A glutamate projected from one helix of the target, the phage minor head protein from Escherichia coli, placing a negative charge beside a surface rich in leucine and valine.

Target sequence: ANGDAPGVVEQNIVNRMDVSRSYARSIAQTEITNTLREANRREVKEAQVTLGMDTIMLWQSALMKTTRVTHAARHGKYYTPEEIDEFYSEGANRRNCHCAQIPALVMDGKPVILEKTQERLDKQREAWQDTAHK

Starting minibinder: SEEEKSALLSFLKIIRRQFQFISEDDDEEDADELAKKTLKALLEIFSKNQIPPFYSRVKAALNKPNPGKDFKDLLKSFENELKSS

In silico complex, binder last:
Amino acid sequence: ANGDAPGVVEQNIVNRMDVSRSYARSIAQTEITNTLREANRREVKEAQVTLGMDTIMLWQSALMKTTRVTHAARHGKYYTPEEIDEFYSEGANRRNCHCAQIPALVMDGKPVILEKTQERLDKQREAWQDTAHK
Amino acid sequence: SEEEKSALLSFLKIIRRQFQFISEDDDEEDADELAKKTLKALLEIFSKNQIPPFYSRVKAALNKPNPGKDFKDLLKSFENELKSS
């Protein structure tokens, strides 16, 4: 049998399952991204429990035009793995989310990060928020 | 112990990925500054968990003029050592 091009495969899935192409893509993206994010959180939890490691996770949103306001508002802010678990368990928050949570060490009660990096993240979030009403 | 070894391997991979993600587009001065901050935190963790061989190597890395240059390789060497023990 001849191999199908990637676009033809996507169309065949939509036709056979009687679902939209946008919906089929959303399902695939959601499952892949959530699996990677969950694995990262599990590793952080294991290090916290076993080594007494003081850590937190930095939220990084893609800040796209289609990013939900509640997801973009988290950009540059910090959450525990448990807080992230809870967020993704509510409603449709996990669906088609392109955000990442990056572990950061905590020293003296503060995340280990460059001040200029934190400022850049804060400015990116504010800039996105300033354009969200236009 | 095997549980501590597994946790330490996961921890080292997390730190290596964090450093690579944050420093990928930064210049050498930013990478050096982040590496210094991270190494200082690692000294405390390795001291608290009584891992003298890694503690000594982290302390030596902090004394180098460009700690960001070899930081990822240092972490990888720790991982390899743990796997071989």

That glutamate, E43, initially paired with binder R17. The binder's first helix also covered target L51 and L105, while its second reached target L114 and K116. All structures and binding outcomes here were computed, not measured. Each variant was compared with the template, meaning the best design so far, and every replacement was in the binder.

## Variant 1

Q to N at position 18, D to P at 26, D to Q at 30 and E to D at 33 gave a predicted loss. In the template, Q18 hydrogen-bonded to the target's P103 backbone and D30 formed a salt bridge with target K116. Shortening one and neutralizing the other may have hurt, but no reliable pose emerged to check this.

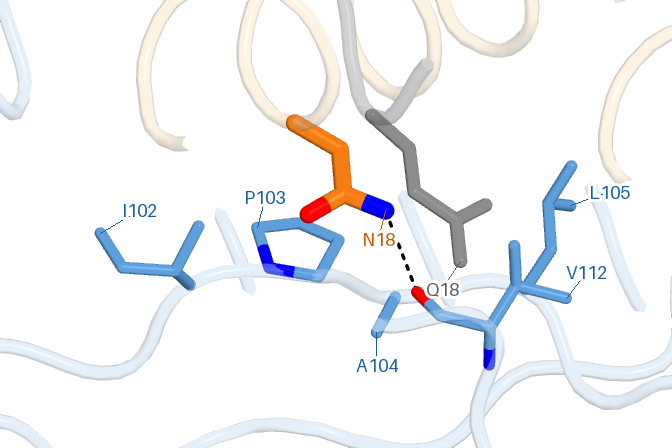
Q to N at position 18, with the old side chain gray, the new one orange, and target residues including P103 and A104 blue. Only one of the repeated predictions is pictured each time, with dashes for its possible hydrogen bonds; only those that persist from model to model count as bonds in the text.

## Variant 2

I to V at position 15, R to K at 17, E to R at 33 and L to A at 34 were predicted to be tolerated. Binder K17 preserved the salt bridge to target E43 and added a hydrogen bond to N40. The smaller V15 and A34 still met target L105 and L114, respectively. The template stayed unchanged.

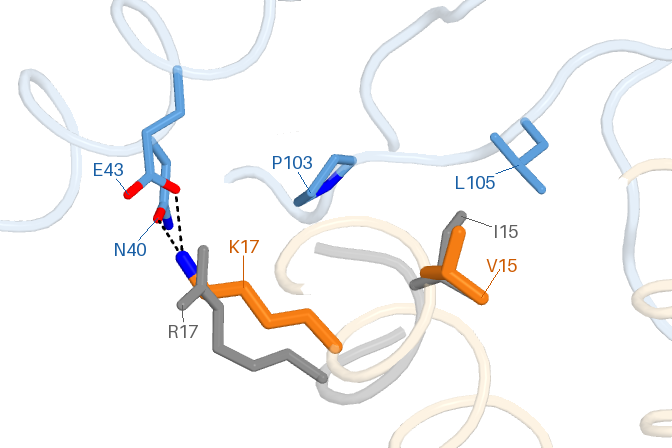
R to K at position 17 and I to V at 15 near target E43 and L105, with the old binder overlaid on the new pose.

## Variant 3

Q to L at position 18, D to W at 30, I to Y at 45 and N to M at 49 ranked lower. Hydrophobic side chains could not reproduce the salt bridge to target K116 or the side-chain hydrogen bonding of glutamine and asparagine. That was a plausible cause, though the pose was uncertain.

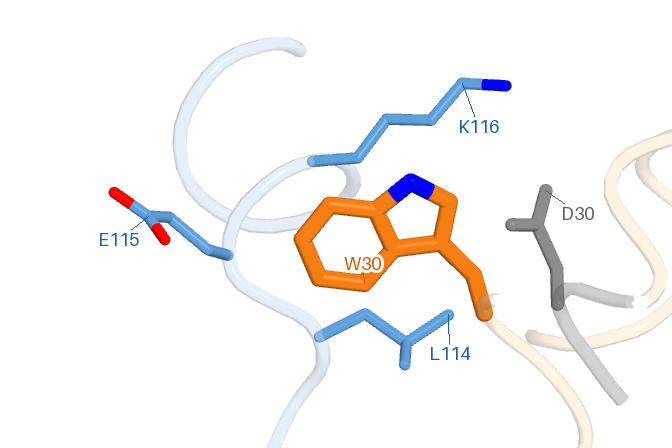
D to W at position 30 beside target L114 and K116.

## Variant 4

With A to N at position 7, Q to L at 18, K to Y at 40 and I to W at 45, predicted binding was much weaker. Binder A7 had sat against target T50 and L51, where a larger, polar group might fit poorly. Without a dependable pose, no single replacement could be blamed.

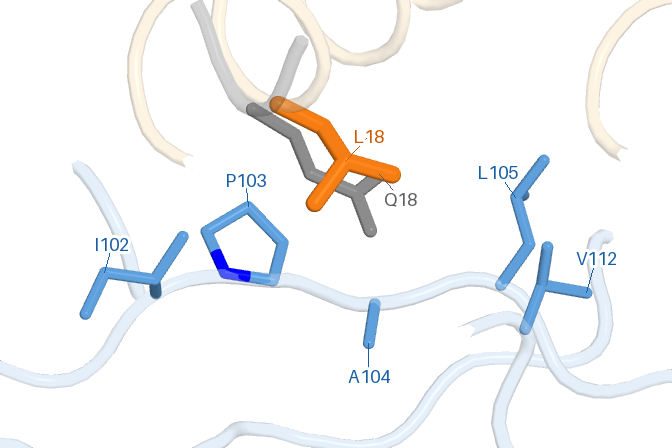
Q to L at position 18 near target P103 and A104.

## Variant 5

Q to V at position 18, D to W at 30, L to W at 34 and N to E at 49 produced a large predicted loss. Binder D30 and L34 had both touched target L114, so paired tryptophans may have crowded that loop, although the variant could not be placed confidently.

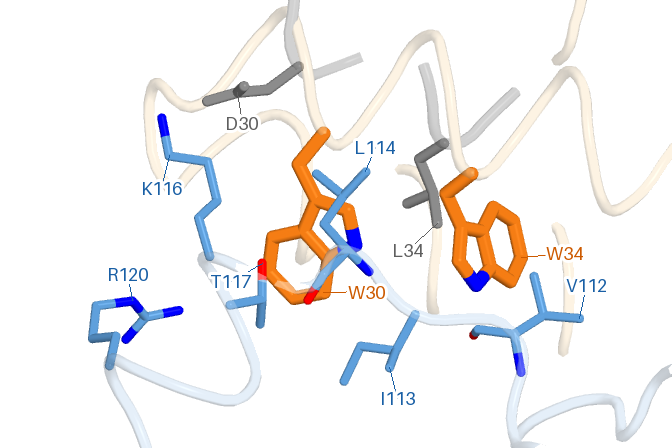
D to W at position 30 and L to W at 34 near target L114 and K116, with the variant overlaid on the earlier pose.

## Variant 6

F to Y at position 21 with L to V at 34 was predicted to be damaging. Binder F21 had rested on target Q60 and I102, and L34 on target L114. An added hydroxyl can be costly to bury and valine favors helices less than leucine, but the uncertain pose left the cause open.

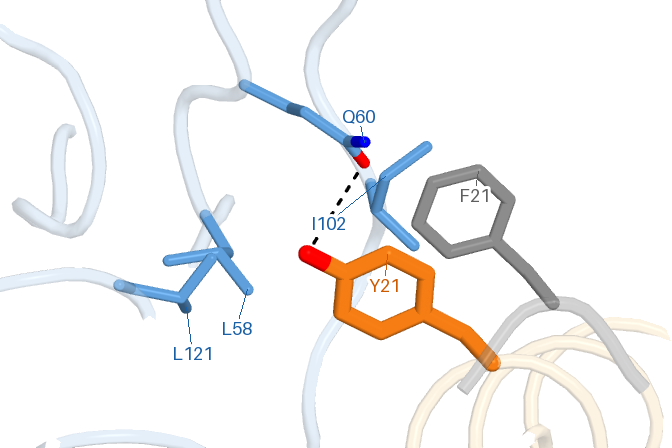
F to Y at position 21 near target Q60 and I102.

## Variant 7

F to M at position 11, Q to S at 18, K to W at 37 and N to I at 49 ranked about level and were not kept. Binder W37 spread across target M107, P111, V112 and I113, a loop the lysine had only grazed. This may have offset the lost hydrogen bonds to the target backbone at P103 and L51.

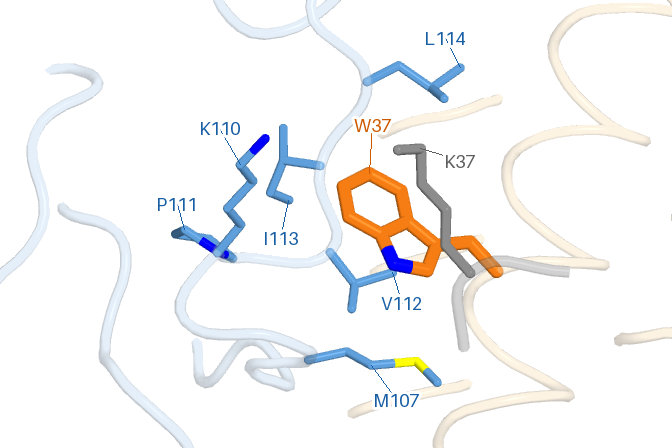
K to W at position 37 beside target M107, P111, V112 and I113.

## Variant 8

E to R at position 3 with V to A at 58 gave a predicted gain, and both entered the template. The contacts did not explain it: binder position 3 only brushed target T50 before and after, and position 58 made no lasting contact.

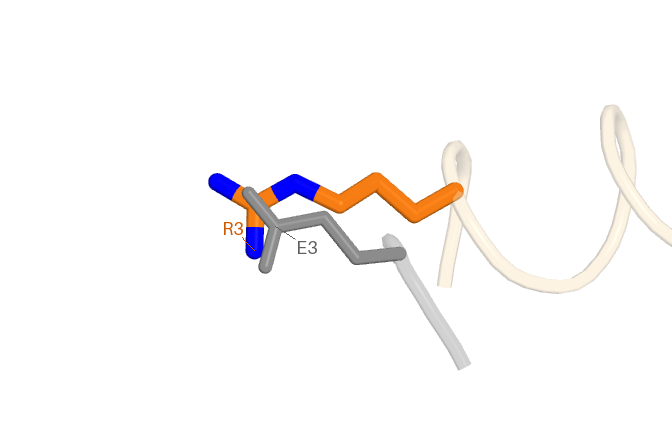
E to R at position 3, with no target residue close enough to draw.

## Variant 9

F to L at position 11 strengthened the modelled interaction and was kept. Leucine retained the ring's contacts with target M53 and L105 and also reached L51. Binder S10 and K13 gained a hydrogen bond and a salt bridge, respectively, to target E43, and binder Q18 bonded to the target's V112 backbone. The smaller side chain perhaps let the helix settle better.

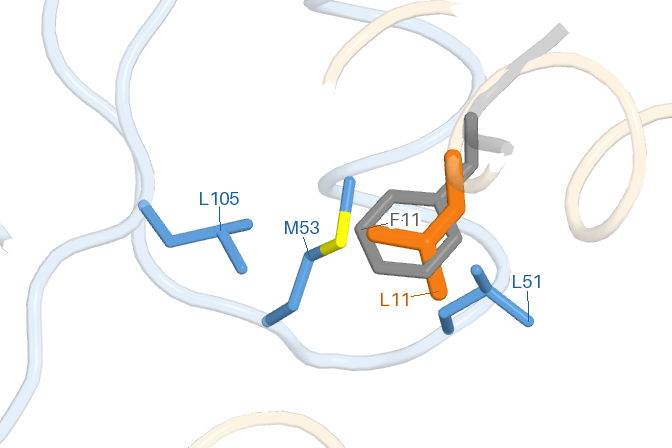
F to L at position 11 among target L51, M53 and L105.

## Variant 10

A to Q at position 41 was predicted to be severely damaging. Alanine had hardly reached target L105 and M107, whereas glutamine contacted L105 and hydrogen-bonded to the V106 backbone. These added contacts did not explain the loss, though fitting a long polar group into hydrophobic surroundings may have been costly.

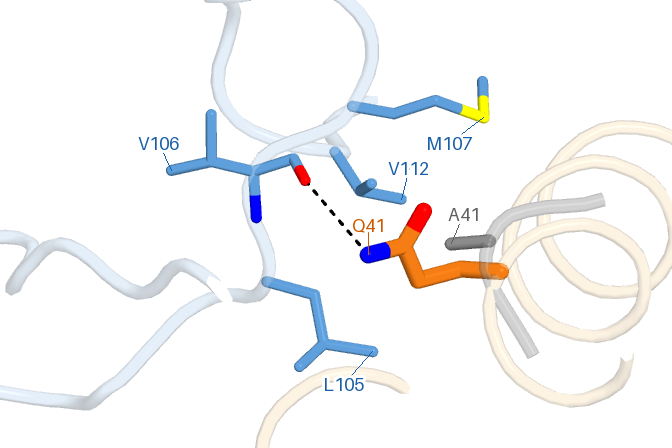
A to Q at position 41 near target L105, V106 and M107.

## Variant 11

E to M at position 4 ranked higher and joined the template. Glutamate had skimmed target T50 and L51, while methionine lay against L51. A flexible nonpolar chain probably suited that leucine better than a charge did.

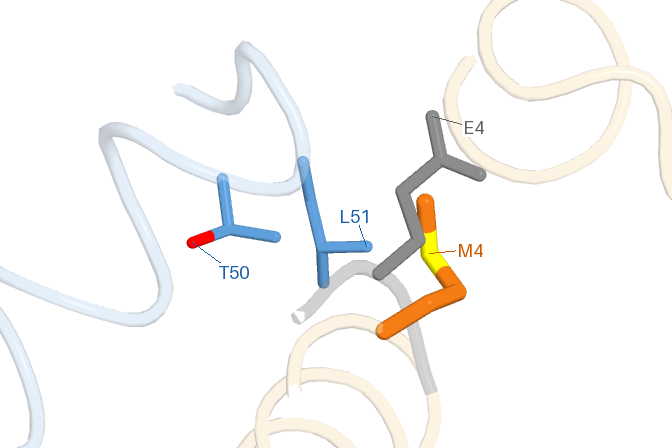
E to M at position 4 beside target T50 and L51.

## Variant 12

A to V at position 7, R to I at 17, S to A at 23 and N to D at 49 ranked far lower. Binder D49, lacking asparagine's donor group, lost the hydrogen bond to the target's L51 backbone. Binder S10 lost its bond to target E43 and binder L11 left target L105, possibly because the bulkier V7 displaced the helix.

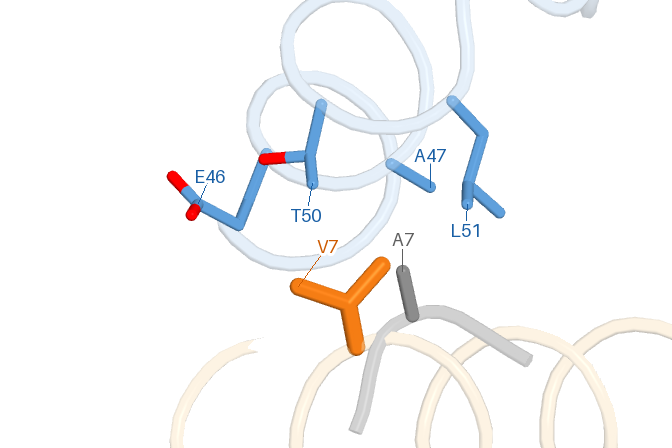
A to V at position 7 near target E46, A47, T50 and L51.

## Variant 13

E to K at position 24 left predicted binding essentially unchanged and was not adopted. Neither side chain in this binder loop engaged the target consistently, which may explain why reversing the charge mattered so little.

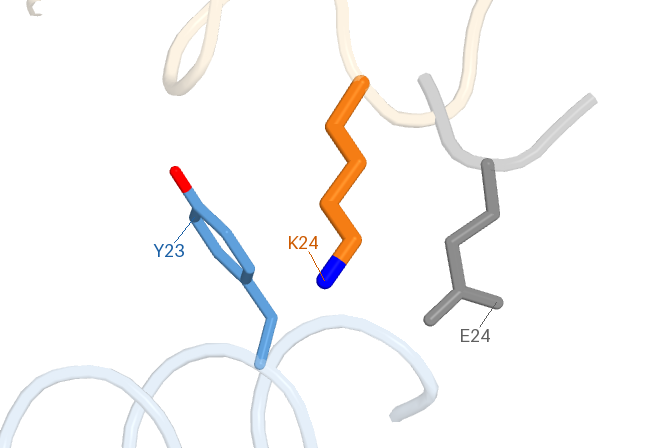
E to K at position 24 near target Y23, with the old binder overlaid on the new pose.

## Variant 14

T to L at position 38 was predicted to be tolerated. Leucine rested on target V112, which threonine had scarcely reached, but the extra packing brought no clear benefit and the template kept threonine.

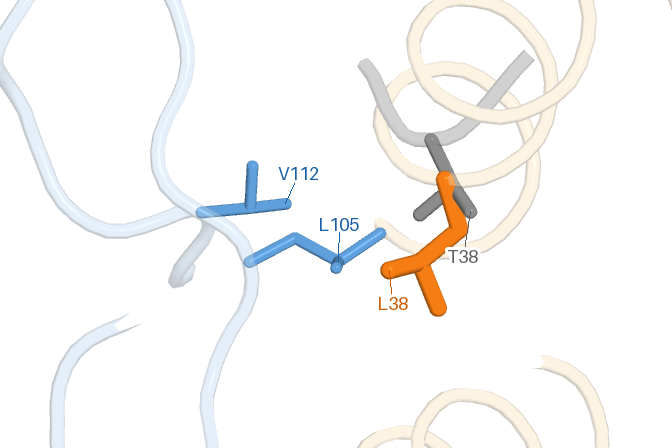
T to L at position 38 near target L105 and V112.

## Variant 15

L to F at position 9, S to T at 10, E to D at 28 and A to V at 41 were predicted to be advantageous and were all carried forward. Binder T10 kept the hydrogen bond to target E43 and added contact with A47, while binder V41 fitted against target L105 and M107. Positions 9 and 28 stayed off the interface. The small nonpolar additions at 10 and 41 were plausible contributors, but neither was tested alone.

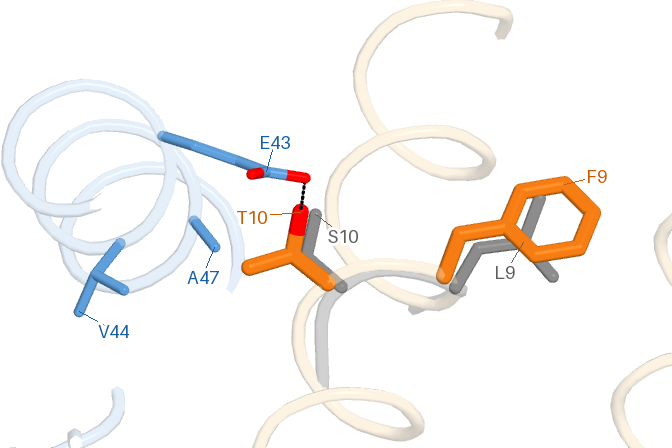
S to T at position 10 and L to F at 9, with target E43, V44 and A47.

## Variant 16

I to Y at position 14 made the modelled interaction much weaker. Isoleucine had spanned target V44, P103, A104 and L105, but tyrosine kept only V44 and P103. Binder T10 also lost its bond to target E43, and binder L11 its contact with target L105, suggesting that the ring was too large for this spot.

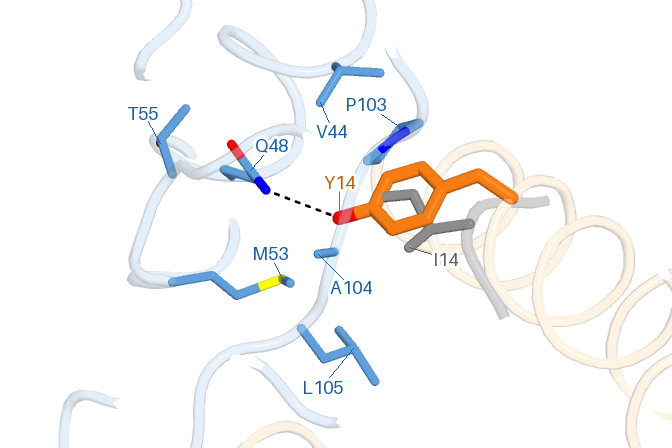
I to Y at position 14 among target V44, P103, A104 and L105.

## Variant 17

T to M at position 10, F to L at 21, E to S at 33 and N to W at 49 brought a predicted loss. Target E43 lost its hydrogen bond from binder position 10 and its salt bridge with binder K13. Binder L21 also gave up the ring's contacts with target L58 and Q60. Either change could have contributed.

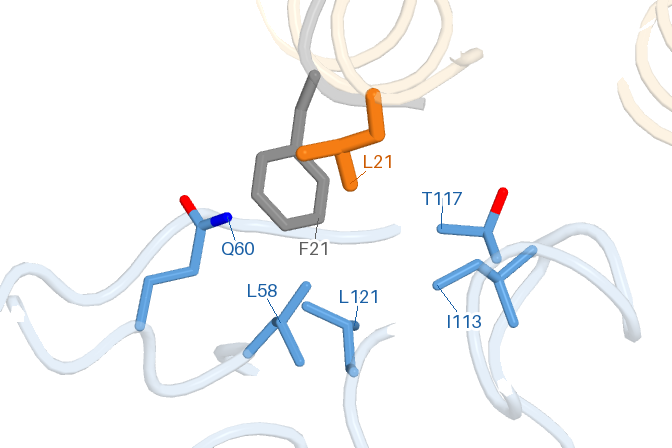
F to L at position 21 near target L58, Q60 and T117.

## What the predictions favor

Variant 15 was the best design overall, ranking far higher than the start.

Final sequence: SERMKSALFTLLKIIRRQFQFISEDDDDEDADELAKKTLKVLLEIFSKNQIPPFYSRAKAALNKPNPGKDFKDLLKSFENELKSS

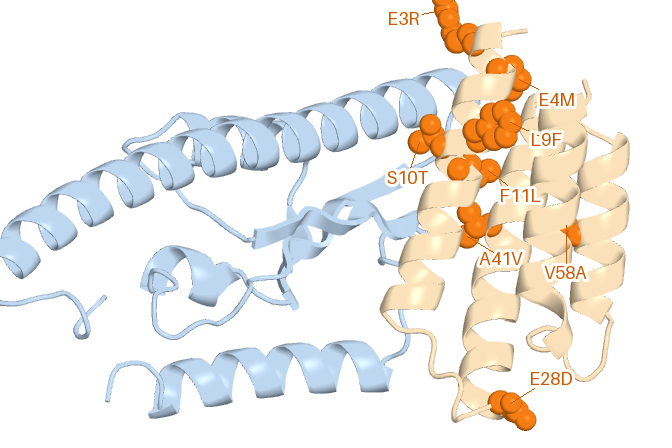
The final complex, with the target pale blue, the binder pale orange and side chains that differ from the start as orange spheres.

The predictions favored moderately sized nonpolar side chains over target V44, L51, M53 and L105. The clearest evidence came from single replacements in the binder: methionine over glutamate at 4, leucine over phenylalanine at 11, and isoleucine over tyrosine at 14. Position 41 accepted alanine or valine, while glutamine was strongly disfavored.

Around that core, the best model met target E43 with a hydroxyl at binder position 10 and a positive charge at 13. It also kept a small A7, an aromatic F21, an acidic D30 facing target K116, and amides at 18 and 49 bonded to the target backbone. These preferences were less certain, resting on contacts or combined replacements, and one variant lost both amides without a net predicted cost.

The main things to avoid were large rings at 11 and 14, a long polar chain at 41, and removing polar partners without compensation. Extra contacts alone did not guarantee stronger predicted binding.